Client: What is the target, and where does the binder sit?

Consultant: It is the bacterial addiction module antitoxin RelB. The binder, a nanobody, sits on a mostly helical patch with some strand and loop residues. Every structure and binding outcome here is computed; nothing is measured.

Client: The target sequence is: MAVTFTVRYHSKVVADDIPALSPTWKERVRGAVESKLTLTPENYGKPLRQSLHGYRKLRVGDYRVVFRIERETVYVLAILHRSVVYKKAEERVKGKTF

The starting nanobody is: QVQLQESGGGLVQAGGSLRLSCAASGSTFGILYMGWYRQAPGKEREQVAGIRSNGITNYADSVKGRFTISRDNDTVYLQMNSLKPEDTAVYYCAAERPVGPWSDRTIRYWGQGTQVTVSS

Numbering is sequential along each chain, with no antibody scheme. The first step is F29Y in CDR1, where phenylalanine touches target H10, S11, V14 and F98. Is this a better binder?

Consultant: Yes, it is predicted to be better, and becomes the best design so far. Tyrosine trades the F98 contact for one with target Y9 and hydrogen-bonds to that residue's backbone. Its hydroxyl probably anchors the ring.

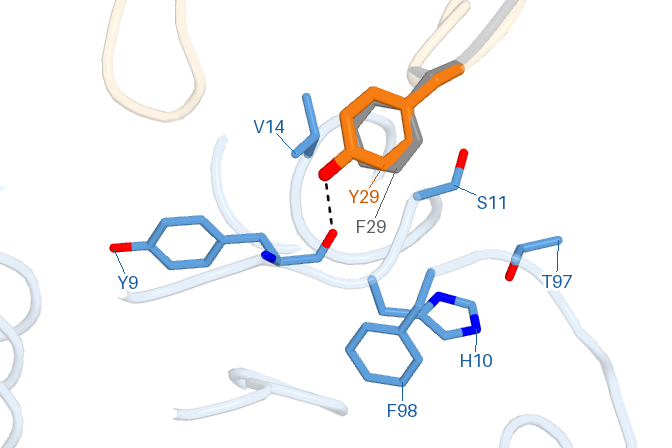
F29Y beside target Y9, H10, S11 and V14, with the old side chain gray, the new one orange and target residues blue. Only one of the repeated predictions is pictured each time, with dashes for its possible hydrogen bonds; the text counts only contacts that most of the models share.

Client: Does Y29Q, replacing that ring, reduce affinity?

Consultant: Yes, predicted affinity falls sharply. Glutamine keeps the backbone bond, and binder S53 gains one to target K12, but position 29 now rests only against S11. The bond seems insufficient without the ring's packing.

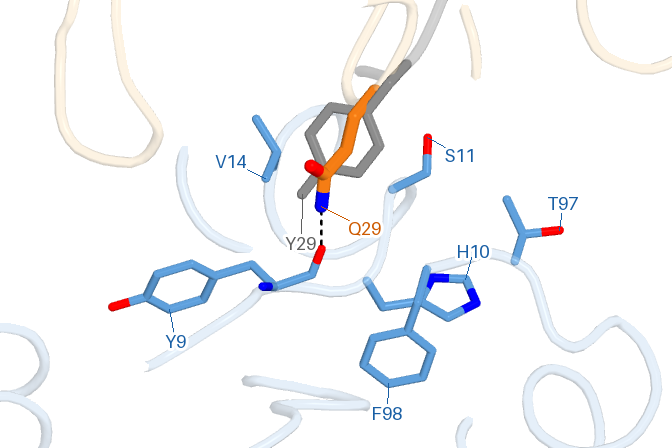
Y29Q with target Y9, H10, S11 and V14.

Client: CDR1's L32 lies against target A15. Is L32I a stronger binder?

Consultant: No, it is predicted to be much weaker. Isoleucine still meets A15, but binder G30 loses its backbone hydrogen bond to target S11. The altered shape may displace the loop.

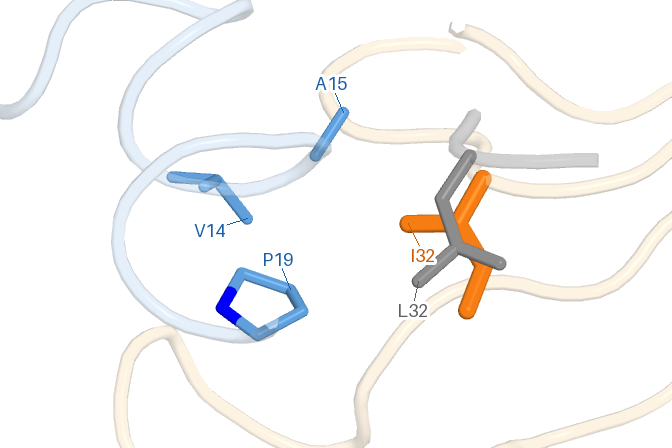
L32I with target V14, A15 and P19.

Client: Next come Y29I, L32I and I56S, changing the ring on target Y9, the A15 contact and a CDR2 residue without steady contact. Is that harmful?

Consultant: Yes, likely very harmful, by the predictions. I29 reaches only target S11, S56 has no steady partner, and the G30 bond disappears again. L32I is costly alone, so the others' share is unclear.

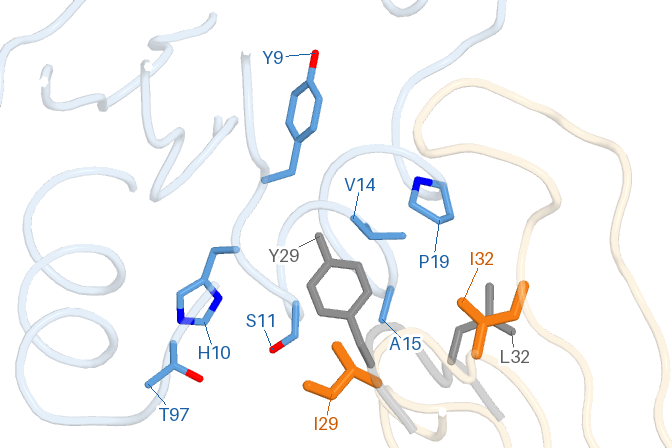
Y29I and L32I with target Y9, S11, V14 and A15.

Client: W102 in CDR3 hydrogen-bonds to target Y9 and nestles among Y9, I18, K26, V29, R30 and I79. Does W102L compromise recognition?

Consultant: Yes, predicted recognition suffers badly, with no reliable placement of the binder. Leucine is smaller and has no side-chain donor, so it probably cannot satisfy this broad pocket.

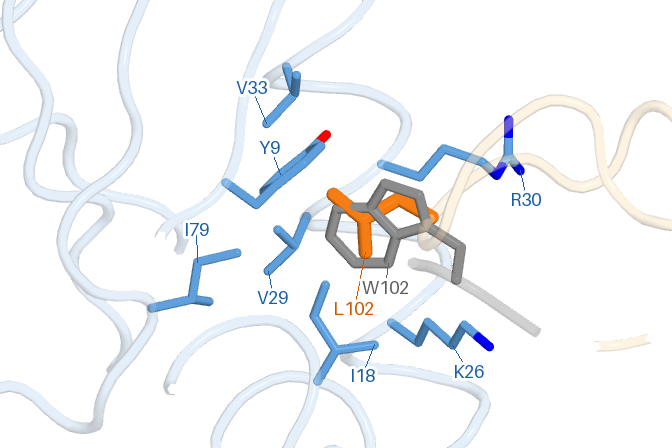
W102L with target Y9, I18, K26, V29, R30 and I79.

Client: Take I31P, L32P and P98T. I31 grazes target A15, L32 rests on it, and CDR3's P98 meets target V14. Does this beat the best design so far?

Consultant: No, it is predicted to be far poorer, and its position is uncertain. Adjacent prolines could distort CDR1 while threonine loosens CDR3, but the effects cannot be separated.

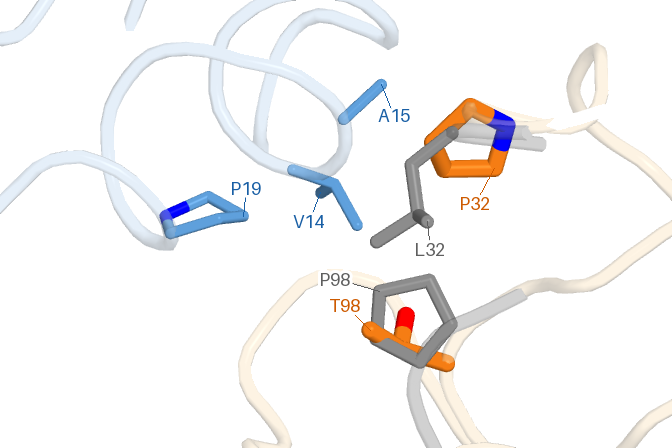
L32P and P98T laid onto the earlier design's pose, near target V14 and A15.

Client: Now I31F, R52D and S53N. Beside I31's light contact, CDR2's R52 has no steady partner and S53 hydrogen-bonds to target D16. Does affinity drop?

Consultant: Yes, computed affinity drops steeply, and no dependable arrangement emerges. An aspartate near the acidic D16 might be repelled, though any of these mutations could be responsible.

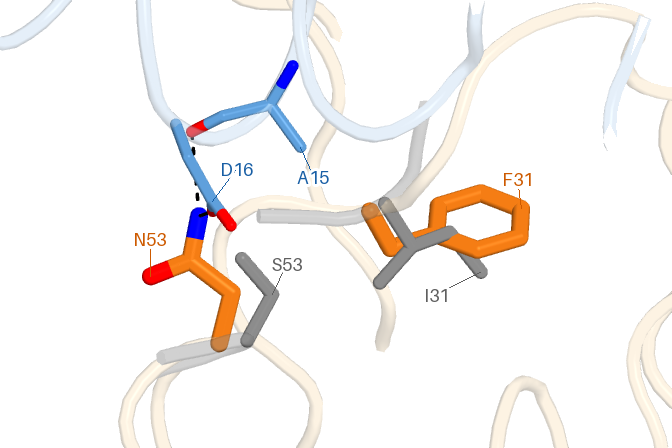
S53N and I31F with target A15 and D16.

Client: Y29W, G30H and P101L alter the ring on target Y9, the glycine bonded to S11, and a CDR3 proline touching Y9 and V14. Is this variant stronger?

Consultant: No, it is expected to be much weaker, with its docking unresolved. All three add bulk at close contacts, so crowding is plausible.

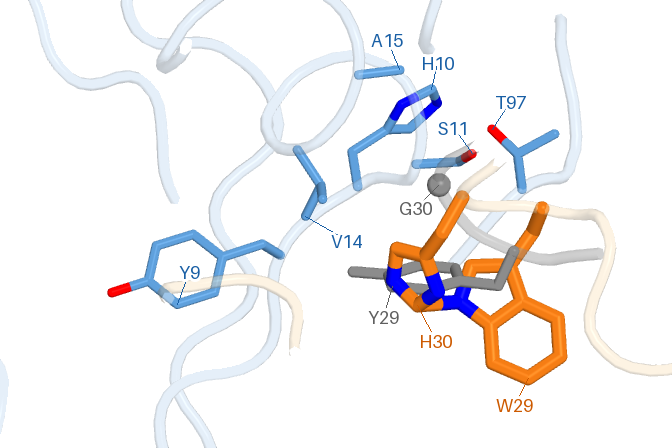
Y29W and G30H laid onto the earlier design's pose, near target Y9, S11 and V14.

Client: Are R52Y, S53N and D104R harmful together? R52 lacks a steady contact, S53 bonds to target D16, and CDR3's D104 forms a salt bridge with target K26.

Consultant: Yes, the predicted harm is large, and the binder has no clear position. Arginine would put a positive charge near K26, a reasonable suspect, though it is not tested alone.

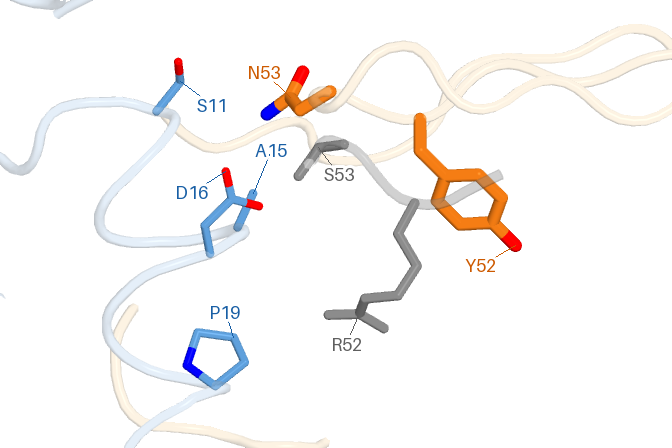
S53N and R52Y with target S11, A15, D16 and P19.

Client: G30R, R52K and W102F change the glycine bonded to target S11, the unpartnered arginine and the pocket tryptophan. Is recognition compromised?

Consultant: Yes, severely in the prediction, which yields no trustworthy complex. Phenylalanine lacks tryptophan's size and donor, and arginine may crowd CDR1; either could matter.

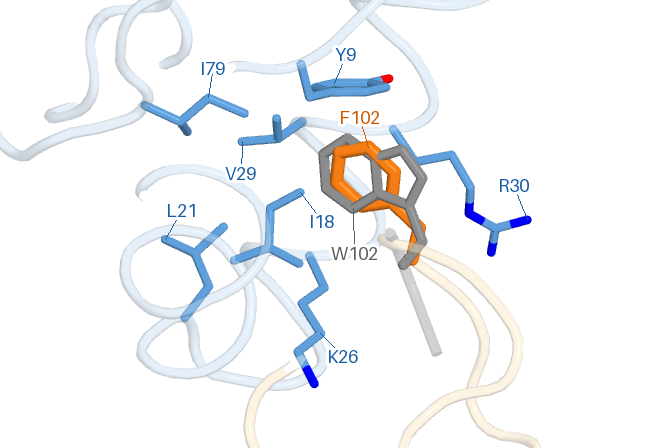
W102F with target Y9, I18, K26, V29, R30 and I79.

Client: Y29I replaces the ring on target Y9, while R97Q and T106P change CDR3 residues without steady contacts. Is this version better?

Consultant: No, it is modelled as far poorer, without a settled orientation. Losing the ring probably hurts, and the other mutations might reshape CDR3.

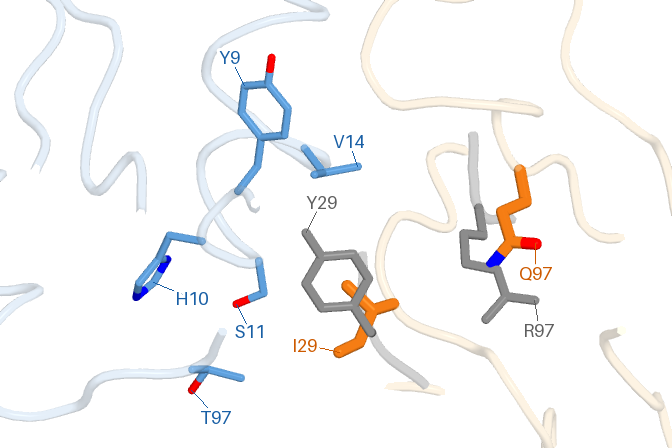
Y29I and R97Q with target Y9, H10, S11 and V14.

Client: Does Y29R alone, giving up tyrosine's contacts with target Y9, H10, S11 and V14, reduce affinity?

Consultant: Yes, predicted affinity decreases greatly. Arginine turns to target F98, touching it and bonding to its backbone, and comes close to target R8. Lost packing and repulsion between like charges probably both contribute.

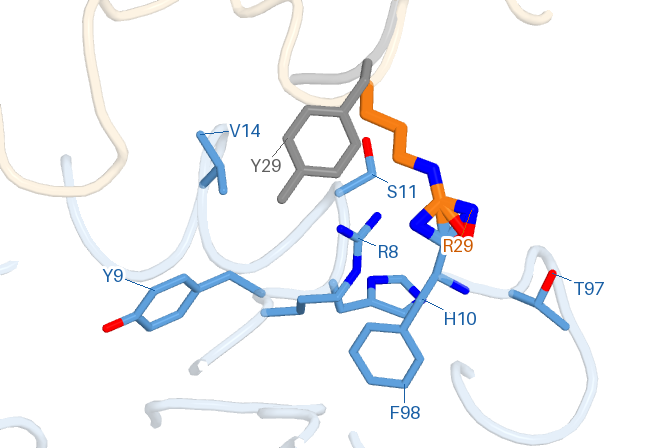
Y29R with target R8, Y9, V14 and F98.

Client: Y29L, S53R and D104L replace the residues bonded to target Y9, D16 and K26, respectively. Is the result stronger?

Consultant: No, it is predicted to be far weaker, and cannot be placed with confidence. Leucine side chains can supply neither the hydrogen bond nor the salt bridge, but blame cannot be divided.

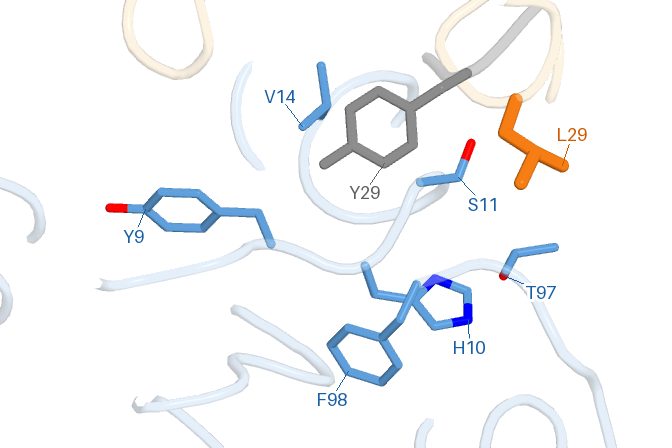
Y29L laid onto the earlier design's pose, near target Y9, H10, S11 and V14.

Client: Is W102Y, in the pocket between target Y9 and the helix carrying V29, likely to be harmful?

Consultant: Yes, the predictions make it very harmful, leaving the binding geometry uncertain. Tyrosine is aromatic and can donate a hydrogen bond, so the pocket seems to need tryptophan's particular size and donor position.

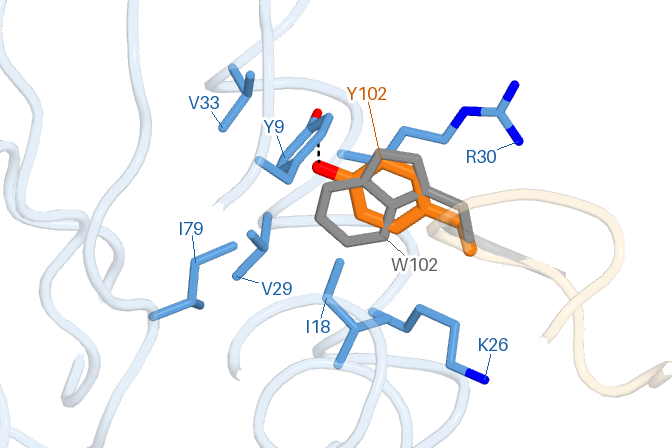
W102Y with target Y9, I18, K26, V29, R30 and I79.

Client: I31 only brushes target A15. Does I31W compromise recognition?

Consultant: Yes, modelled recognition is much worse. Tryptophan finds no steady partner, while binder Y29 loses its bond to target Y9 and its packing against Y9 and H10. The bulk probably disturbs CDR1.

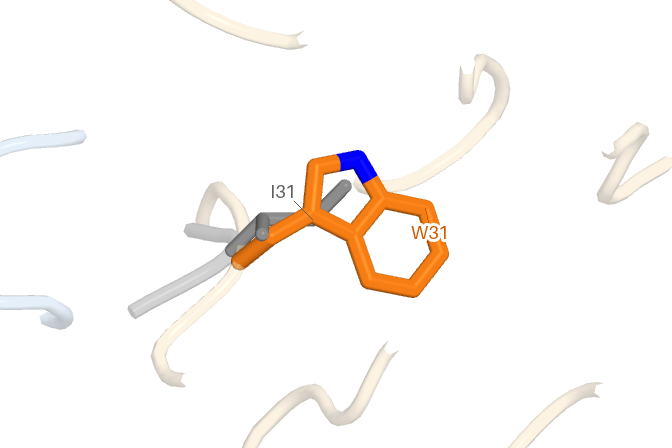
I31W, with no target residue close enough to be drawn.

Client: Consider L32I, N54S and T106E. L32 meets target A15, CDR2's N54 skims target D16, and T106 has no steady contact. Is this a better binder?

Consultant: No, it is predicted to be far poorer. The mutated positions keep much the same contacts, but the G30 bond to target S11 goes, as in every variant containing L32I.

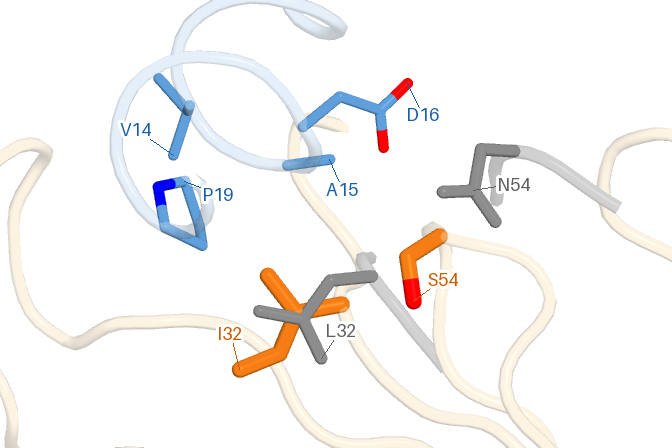
L32I and N54S with target V14, A15, D16 and P19.

Client: Now L32V and N54S, at those same A15 and D16 contacts, plus G100S, at a CDR3 position without a steady partner. Does affinity decrease?

Consultant: No, predicted affinity increases, making this the best design so far. V32 keeps A15, S54 still skims D16, and S100 has no steady contact. The G30 bond survives, and binder S53 now also rests against target A15. Smaller side chains may let the loops settle closer, but no single mutation can be credited.

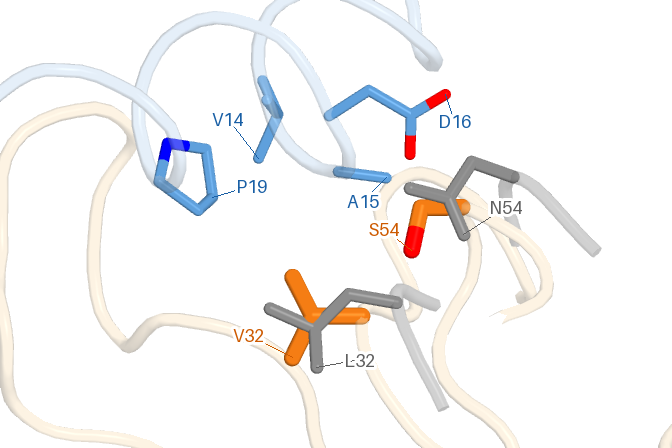
L32V and N54S with target V14, A15, D16 and P19.

Client: In that design S53 touches target A15 and hydrogen-bonds to D16. Is S53Y stronger?

Consultant: No, it is expected to be much weaker. Tyrosine only grazes both residues, and the bonds to target D16 and S11 vanish. The ring is probably too large here.

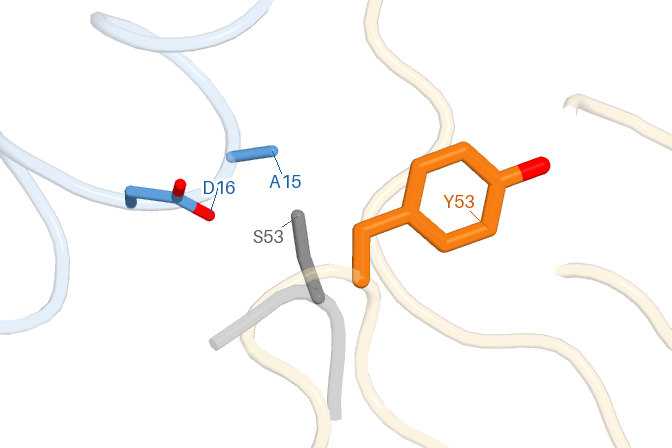
S53Y with target A15 and D16.

Client: Which design is best overall?

Consultant: The one carrying F29Y, L32V, N54S and G100S. It is predicted to bind far better than the start, with a confidently modelled interface.

Its sequence is: QVQLQESGGGLVQAGGSLRLSCAASGSTYGIVYMGWYRQAPGKEREQVAGIRSSGITNYADSVKGRFTISRDNDTVYLQMNSLKPEDTAVYYCAAERPVSPWSDRTIRYWGQGTQVTVSS

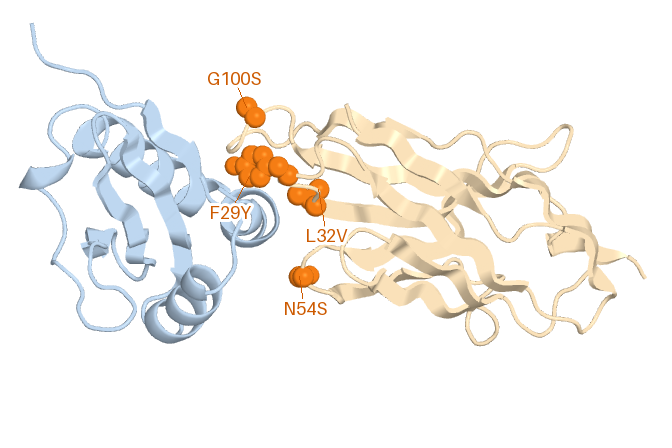
The final complex, with the target pale blue, the binder pale orange and side chains that differ from the start as orange spheres.

Client: What does this target want from a binder?

Consultant: The predictions favor two aromatic anchors around target Y9: binder W102, filling the pocket and donating a hydrogen bond, and binder Y29, combining ring packing with a bond to the backbone. They favor compact residues along the target's S11 to D16 stretch: G30 bonding to S11, V32 against A15, and S53 bonding to D16. The best design also retains binder P98 and P101 against target V14, and the acidic D104 opposite target K26, though none of these three is tested alone.

They argue against smaller residues at binder position 102, a ringless or positive side chain at 29, isoleucine at 32, and large rings at 31 or 53. Even a conservative swap can cost a neighbor its hydrogen bond.